The target is a DUF2153 domain-containing protein from Thermoprotei.

Target sequence: MSEFVKLFAANLTNWVEAQKAFLDTVEAVEKNLENADRLELILTTRAAFSHMVKTIEAFDKWLQDPFIVGHMPREMLLDVQRSVWEILKKLLELDIRHTTAFRDMLLKLSEDGKLNPVFFMPRGEQKPEERFRVSY

Starting minibinder sequence: MSFLEAFIRFVSALRLLADLDPDSRVIVPLPGVESEEELEEFIEEVEEYVGDLIEIIEKIEKDGIPSVVVKRRRR

A model of the two together, with the target as the first chain:
Amino acid sequence: MSEFVKLFAANLTNWVEAQKAFLDTVEAVEKNLENADRLELILTTRAAFSHMVKTIEAFDKWLQDPFIVGHMPREMLLDVQRSVWEILKKLLELDIRHTTAFRDMLLKLSEDGKLNPVFFMPRGEQKPEERFRVSY
Amino acid sequence: MSFLEAFIRFVSALRLLADLDPDSRVIVPLPGVESEEELEEFIEEVEEYVGDLIEIIEKIEKDGIPSVVVKRRRR
């Protein structure tokens, strides 16, 4: 029983380190973003974010078990929580920064008459995008 | 029940802010939060970690579920 809790704690810690490694990879791509594809960076950032959120949900089942949570060191849980916030915040900052820059580029091209209207026309005008993007 | 459930829902909603205009607002239900004390603790945690990116504008109740109204801070 306590061996199982130790194994779960180790897996959770290893998972946090894997997410840090993914973040490091995304940040390295940003630092080498000379003529790189900004859209690809945005999509990679979003994939990393989505993967992290989905895999947290896999841990949620175990963290709802009072025996498991009650036998895990409190300091470890707090360290994981802080690490998760830090990683997600950095991914969110990357997303906002580069999505804003991408939109600014499209608006400038539109003002200069260089943008194909199809690129500027959101596909979601025929689909309510906010309904698909708002979380409950 | 679990702060983890509220955390997951809140963080997932924050990702959506990147796609919206800065003035847009998102209502985030927090079904794992069962008391005013838990809500205040959750808000304090959110502001500690991401308060420089987002602003919690308002506390509301939607369909009997405590919720917060969030917007992205302007740079």

Every structure and binding outcome described here comes from computational prediction, not from measurement.

The first variant carries R25E, in the binder's first strand, where Arg25 has no lasting contact with the target. The change is predicted to boost binding, and this variant becomes the incumbent, the best design so far and the basis for the next change. Glu25 forms a salt bridge with target Arg133 and backbone hydrogen bonds with target Phe132 and Val134, while binder Ser12, Ala13 and Leu16 settle against target Tyr136. Since this target segment carries both Arg131 and Arg133, much of the benefit may come simply from removing a positive charge.

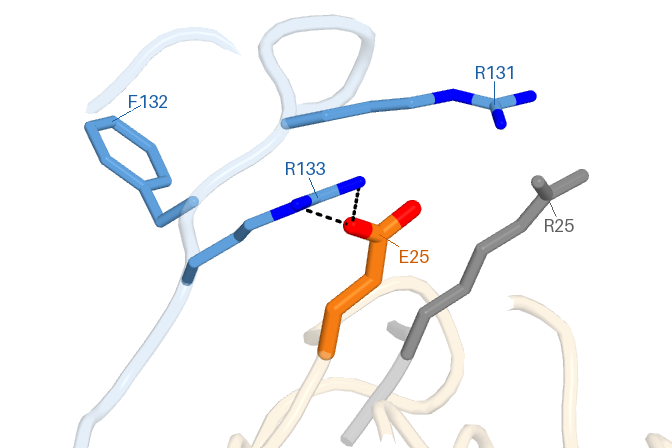
R25E beside target Arg131, Phe132 and Arg133, with the old side chain in gray, the new one in orange and target residues in blue. Dashes in these pictures mark polar contacts in a single prediction; the text goes by what most predictions agree on, which may be fewer bonds.

V11L/S12W/R72W alters three binder residues: Val11, which touches target Trp85 and Leu88; Ser12, which touches Tyr136; and Arg72, which touches Ile96. Together they are predicted to diminish binding sharply, and the incumbent stays. Leu11 keeps both partners, Trp12 adds target Ser50, Val53 and a hydrogen bond to Glu57, and Trp72 adds target Leu92. However, binder Phe7 loses target Val84 and binder Ala18 loses target Ile96. The added bulk may unseat the first helix, though no single change can be blamed.

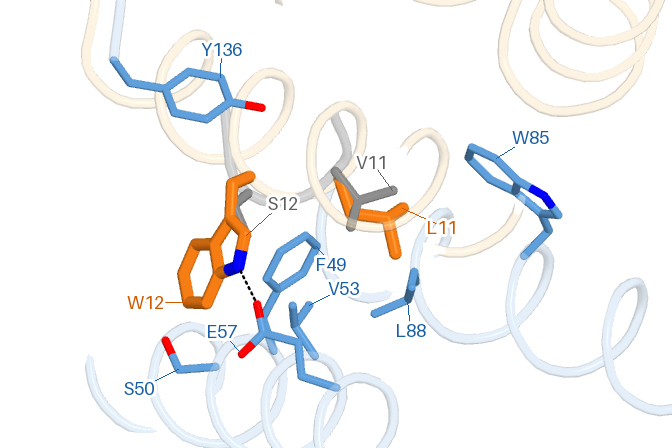
V11L and S12W among target Phe49, Val53, Glu57, Trp85, Leu88 and Tyr136.

In S12A/L20D/Y49F, the outgoing Ser12 rests on target Tyr136, the loop residue Leu20 on target Val134, and Tyr49 of the second helix on target Arg82 and Trp85. Predicted binding is greatly diminished. Binder Phe49 retains the tyrosine's packing, but Ala12 only grazes target Val53, and Asp20 trades Val134 for a backbone hydrogen bond to target Arg103. Binder Glu25 also loses its bond to target Phe132, so a looser hold on the target strand is a plausible cause.

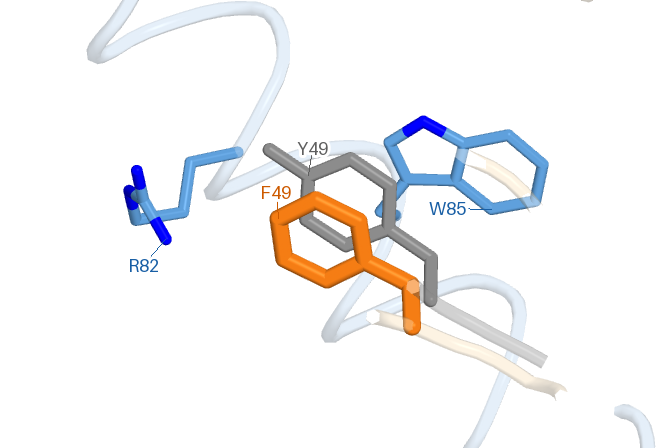
Y49F next to target Arg82 and Trp85.

F7I/I8V changes two neighbors in the first helix, Phe7 lying against target Val84 and Trp85, and Ile8 against target Ile56 and Glu57. The pair is predicted to boost binding and is carried forward. Ile7 now meets target Gln81 and Trp85, and Val8 meets target Met52 and Val53. At the binder's N-terminus, Met1 and Ser2 gain hydrogen bonds to target Gln64 and Asp60, respectively. Smaller side chains may let this end of the helix sit more snugly, although their separate contributions are unknown.

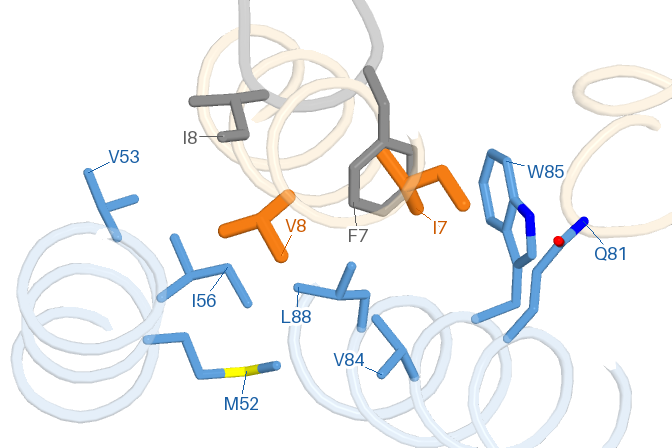
F7I/I8V among target Met52, Val53, Ile56, Gln81, Val84 and Trp85.

D19G/Y49M replaces Asp19, which forms a salt bridge with target Arg46, and Tyr49, which lies on target Arg82 and Trp85. Binding is predicted to stay about the same, so neither change is kept. Gly19 merely brushes target Thr99 and Arg103, while Met49 retains Trp85 and a backbone hydrogen bond to target Lys89. Unless the two changes offset each other, both the salt bridge and the aromatic ring appear dispensable.

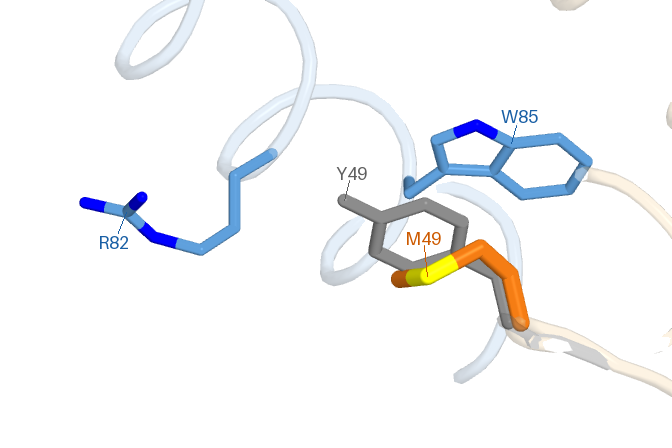
Y49M alongside target Arg82 and Trp85.

Y49L changes that same tyrosine, with its contacts to target Arg82, Trp85 and Lys89, on its own. It is predicted to diminish binding severely. The variant finds no reliable placement on the target, so there are no new contacts to explain the loss. One possibility is that branched leucine fits poorly against Trp85, where a flat ring or a flexible methionine can lie.

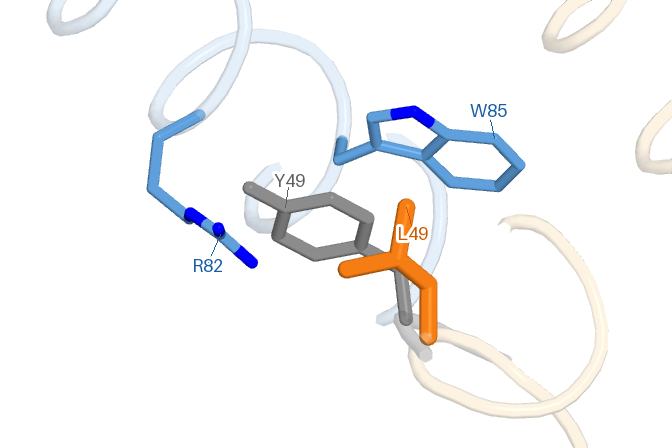
Y49L shown with target Arg82 and Trp85.

In the third strand, V69D replaces a valine that touches target Arg133. Here the prediction is for strongly diminished binding, with no dependable model of the complex. An acid might seem a natural partner for arginine, but aspartate is a poor strand former, and losing the valine may disturb the binder's own sheet.

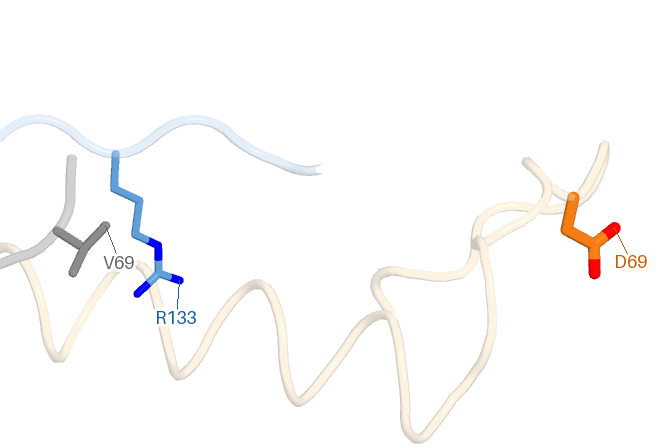
V69D near target Arg133, with the variant superimposed on the incumbent's pose.

D19H/V50L/V68I involves Asp19, paired with target Arg46; Val50, set against target Trp85 and Lys89; and Val68, which has no consistent target partner. This combination is predicted to boost binding and becomes the incumbent. His19 hydrogen-bonds to Arg46, Leu50 keeps the valine's partners, and Ile68 remains out of steady contact. Binder Phe42 also comes to rest on Trp85. Fuller packing around that tryptophan could explain the gain, but the credit belongs to the three changes jointly.

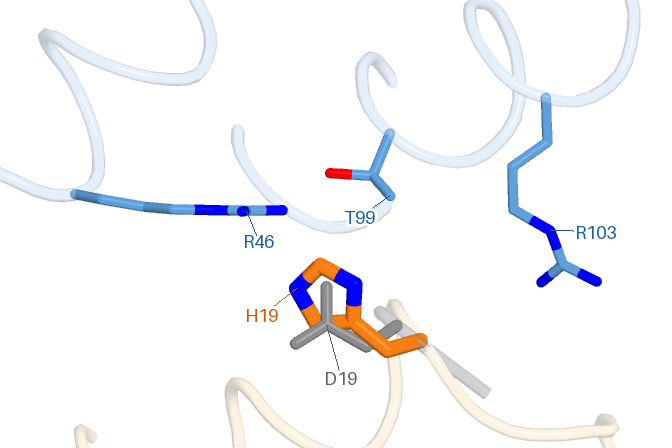
D19H with target Arg46, Thr99 and Arg103.

R15G/E25R exchanges Arg15, which leans on target Phe49, and Glu25, which now forms salt bridges with target Arg131 and Arg133. The variant is predicted to diminish binding greatly, and its position on the target is uncertain. Glycine removes a packing side chain and tends to destabilize helices, while Arg25 returns a positive charge to the neighborhood of two target arginines. Either or both could be responsible.

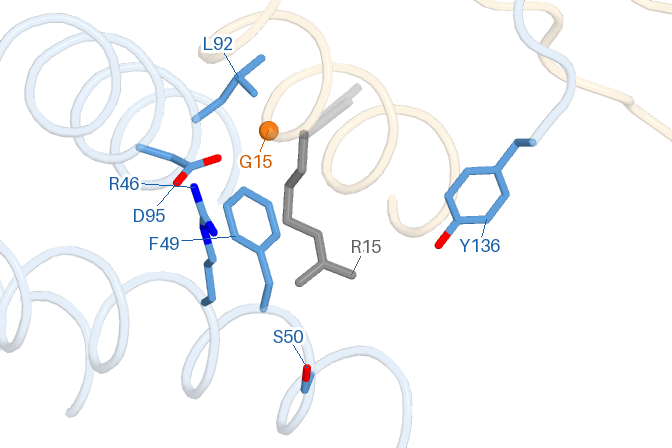
R15G superimposed on the incumbent's pose, near target Arg46, Phe49, Leu92 and Asp95.

Both changes in E5M/R15F fall in the first helix. Glu5 touches target Ile56 and Asp60, close to the like charges of Glu57 and Asp60, and Arg15 touches target Phe49. Modelled binding is sharply diminished. Met5 packs against target Ile56, Glu57 and Asp60, and Phe15 against target Phe49, Leu91, Leu92 and Asp95, yet binder Met1 and Ser2 lose their backbone hydrogen bonds to the target. The extra hydrophobic contact may come at the expense of the helix's overall fit.

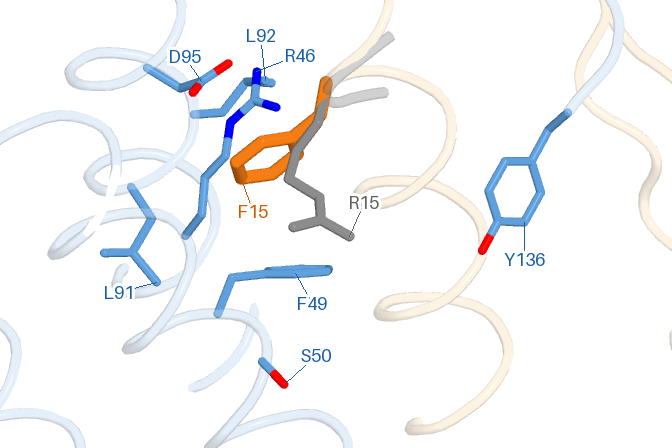
R15F among target Arg46, Phe49, Leu91, Leu92 and Asp95.

I7V shortens a side chain that touches target Gln81 and Trp85. Little difference in binding is predicted, and the incumbent keeps Ile7. Val7 holds on to Trp85 alone, and binder Phe42 slips off that ring. A small branched hydrophobic residue seems sufficient here.

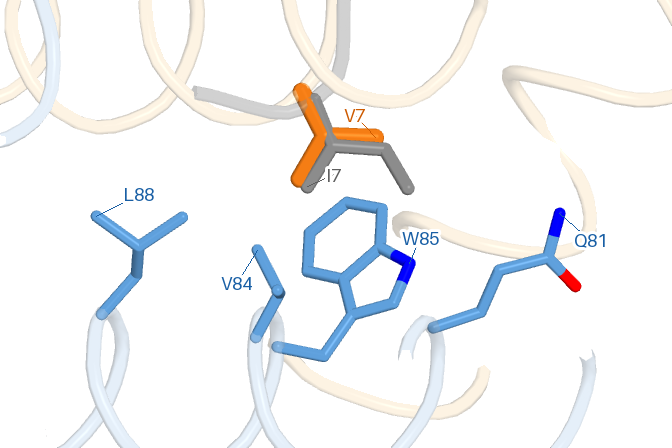
I7V facing target Gln81, Val84, Trp85 and Leu88.

E45R reverses a charge in the second helix, where Glu45 hydrogen-bonds to target Gln81 and Trp85 and lies against the tryptophan. The change leaves predicted binding about level and is not adopted. Arg45 gives up the hydrogen bonds but preserves the packing, and binder Asp21 gains a salt bridge with target Arg103. A long side chain may matter more at this position than the sign of its charge.

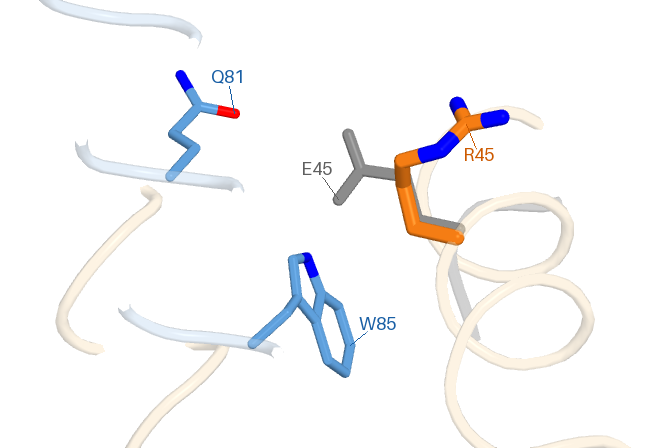
E45R beside target Gln81 and Trp85.

D52E lengthens an acid that forms a salt bridge with target Lys89 while sitting near target Glu93. Binding is expected to be essentially unchanged, and Asp52 stays. Glu52 experiences the same attraction and the same repulsion, which probably explains why the extra reach makes so little difference.

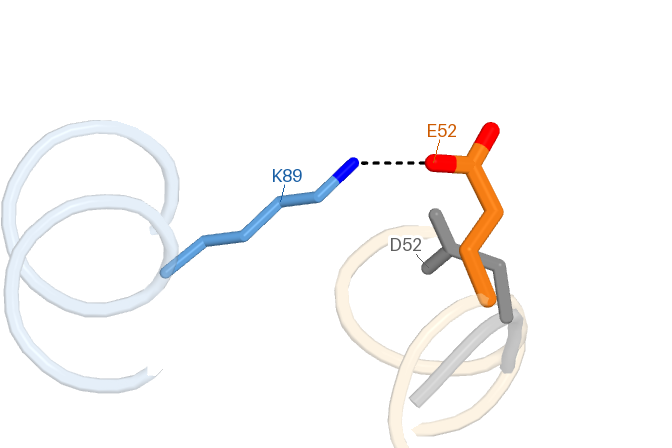
D52E next to target Lys89.

E25Q neutralizes Glu25, the partner of target Arg131 and Arg133 through its side chain and of Phe132 and Val134 through its backbone. The prediction is again for similar binding, so the incumbent stands. Gln25 makes no persistent target contact. This suggests that the earlier gain from R25E owes more to removing arginine than to creating salt bridges.

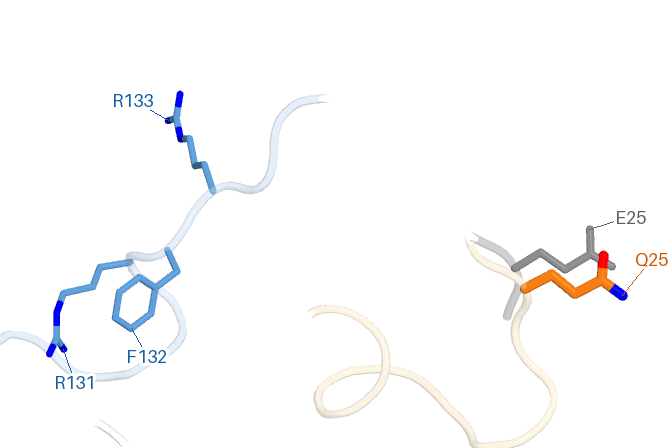
E25Q along target Arg131, Phe132 and Arg133.

V26W/E45V replaces Val26, in glancing contact with target Val134, and Glu45, bonded to target Gln81 and Trp85. The two are predicted to diminish binding by a wide margin. Trp26 finds no steady partner, Val45 keeps only the packing on Trp85, and the binder shifts, drawing its Leu4 away from target Leu12 and Val80. Lost hydrogen bonds alone are an unlikely cause, since Arg45 lacks them too. Tryptophan may crowd the binder's fold, or short, branched valine may suit the helix poorly.

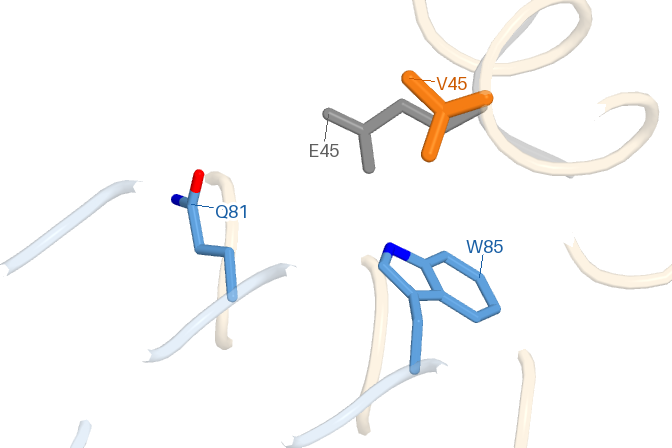
E45V with target Gln81 and Trp85.

D52Q removes the charge from Asp52, which pairs with target Lys89 near target Glu93. No appreciable change in binding is predicted, and the variant is set aside. Gln52 only skims Lys89. The lost attraction may be balanced by relief from Glu93, or the salt bridge may contribute little in the first place.

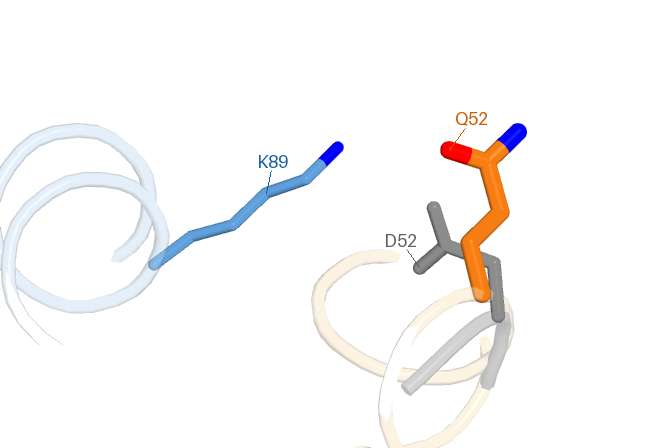
D52Q near target Lys89.

E25M puts a nonpolar side chain in place of the glutamate that engages target Arg131 through Val134. Predicted binding holds roughly steady, and Glu25 is retained. Met25 has no stable target contact, and some packing along the target strand is lost, while binder Asp21 and Arg72 pick up target Arg103 and Ile96, respectively. As with glutamine, the position appears to manage without a negative charge.

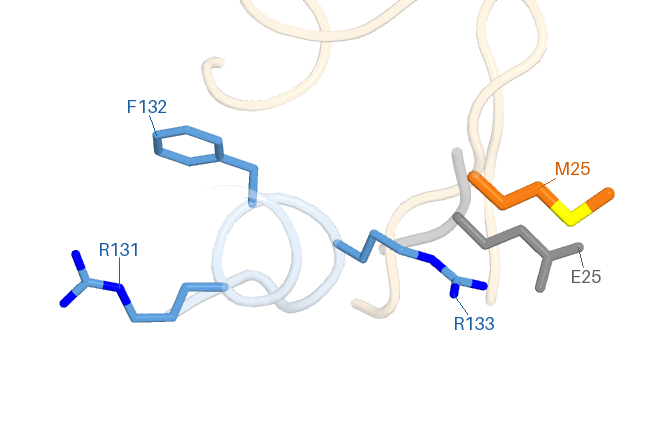
E25M beside target Arg131, Phe132 and Arg133.

V11T swaps a methyl group for a hydroxyl on Val11, which sits among target Phe49, Trp85, Leu88 and Leu92. The change is predicted to diminish binding. The binder moves, leaving Thr11 against target Val53 and bringing binder Phe3 onto target Arg74, Leu77 and Leu78, while the backbone hydrogen bonds of binder Met1 and Ser2 disappear. Because threonine and valine are nearly the same shape, the likely cause is the cost of burying a polar group in a hydrophobic site.

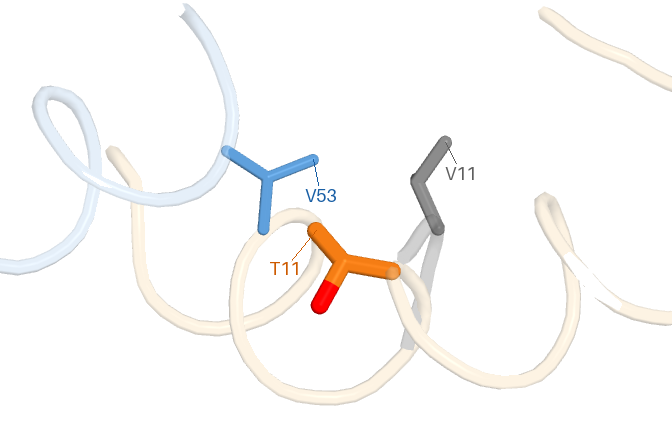
V11T near target Val53, with the incumbent superimposed on the variant's pose.

The best design overall is the incumbent carrying F7I/I8V/D19H/R25E/V50L/V68I. Together these changes are predicted to boost binding greatly over the starting design, and the interface is modelled with confidence.

Final sequence: MSFLEAIVRFVSALRLLAHLDPDSEVIVPLPGVESEEELEEFIEEVEEYLGDLIEIIEKIEKDGIPSIVVKRRRR

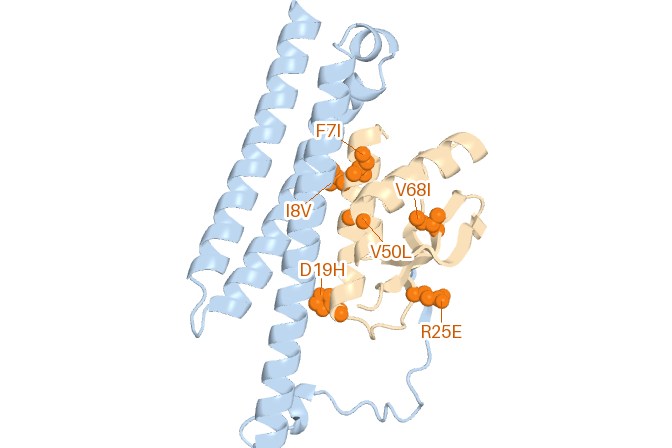
The final complex, with the target in pale blue, the binder in pale orange and side chains that differ from the start as orange spheres.

The predictions favor a binder whose first helix lays modestly sized aliphatic side chains against the target's hydrophobic helical face. Binder Leu4, Ile7, Val8 and Val11 carry this contact, covering target Phe49, Ile56, Trp85, Leu88 and their neighbors. Position 7 accepts isoleucine or valine, and position 11 does best with nonpolar valine. From the second helix, binder Phe42, Glu45, Tyr49 and Leu50 surround target Trp85. Position 45 tolerates a long side chain of either charge, while position 49 takes tyrosine or, apparently, methionine.

Along the target strand, binder Glu25 and Ile27 supply backbone pairing, supported by Leu16 and Leu20. Glutamate, glutamine and methionine all serve at position 25, and the salt bridges made from binder positions 19, 25 and 52 seem replaceable.

The predictions disfavor binder Thr11, Arg25, Leu49 and Asp69, each tested alone. With less certainty about the individual culprits, they also disfavor combinations that introduce tryptophan at binder positions 12, 26 or 72, replace Arg15, or put an acid in place of Leu20.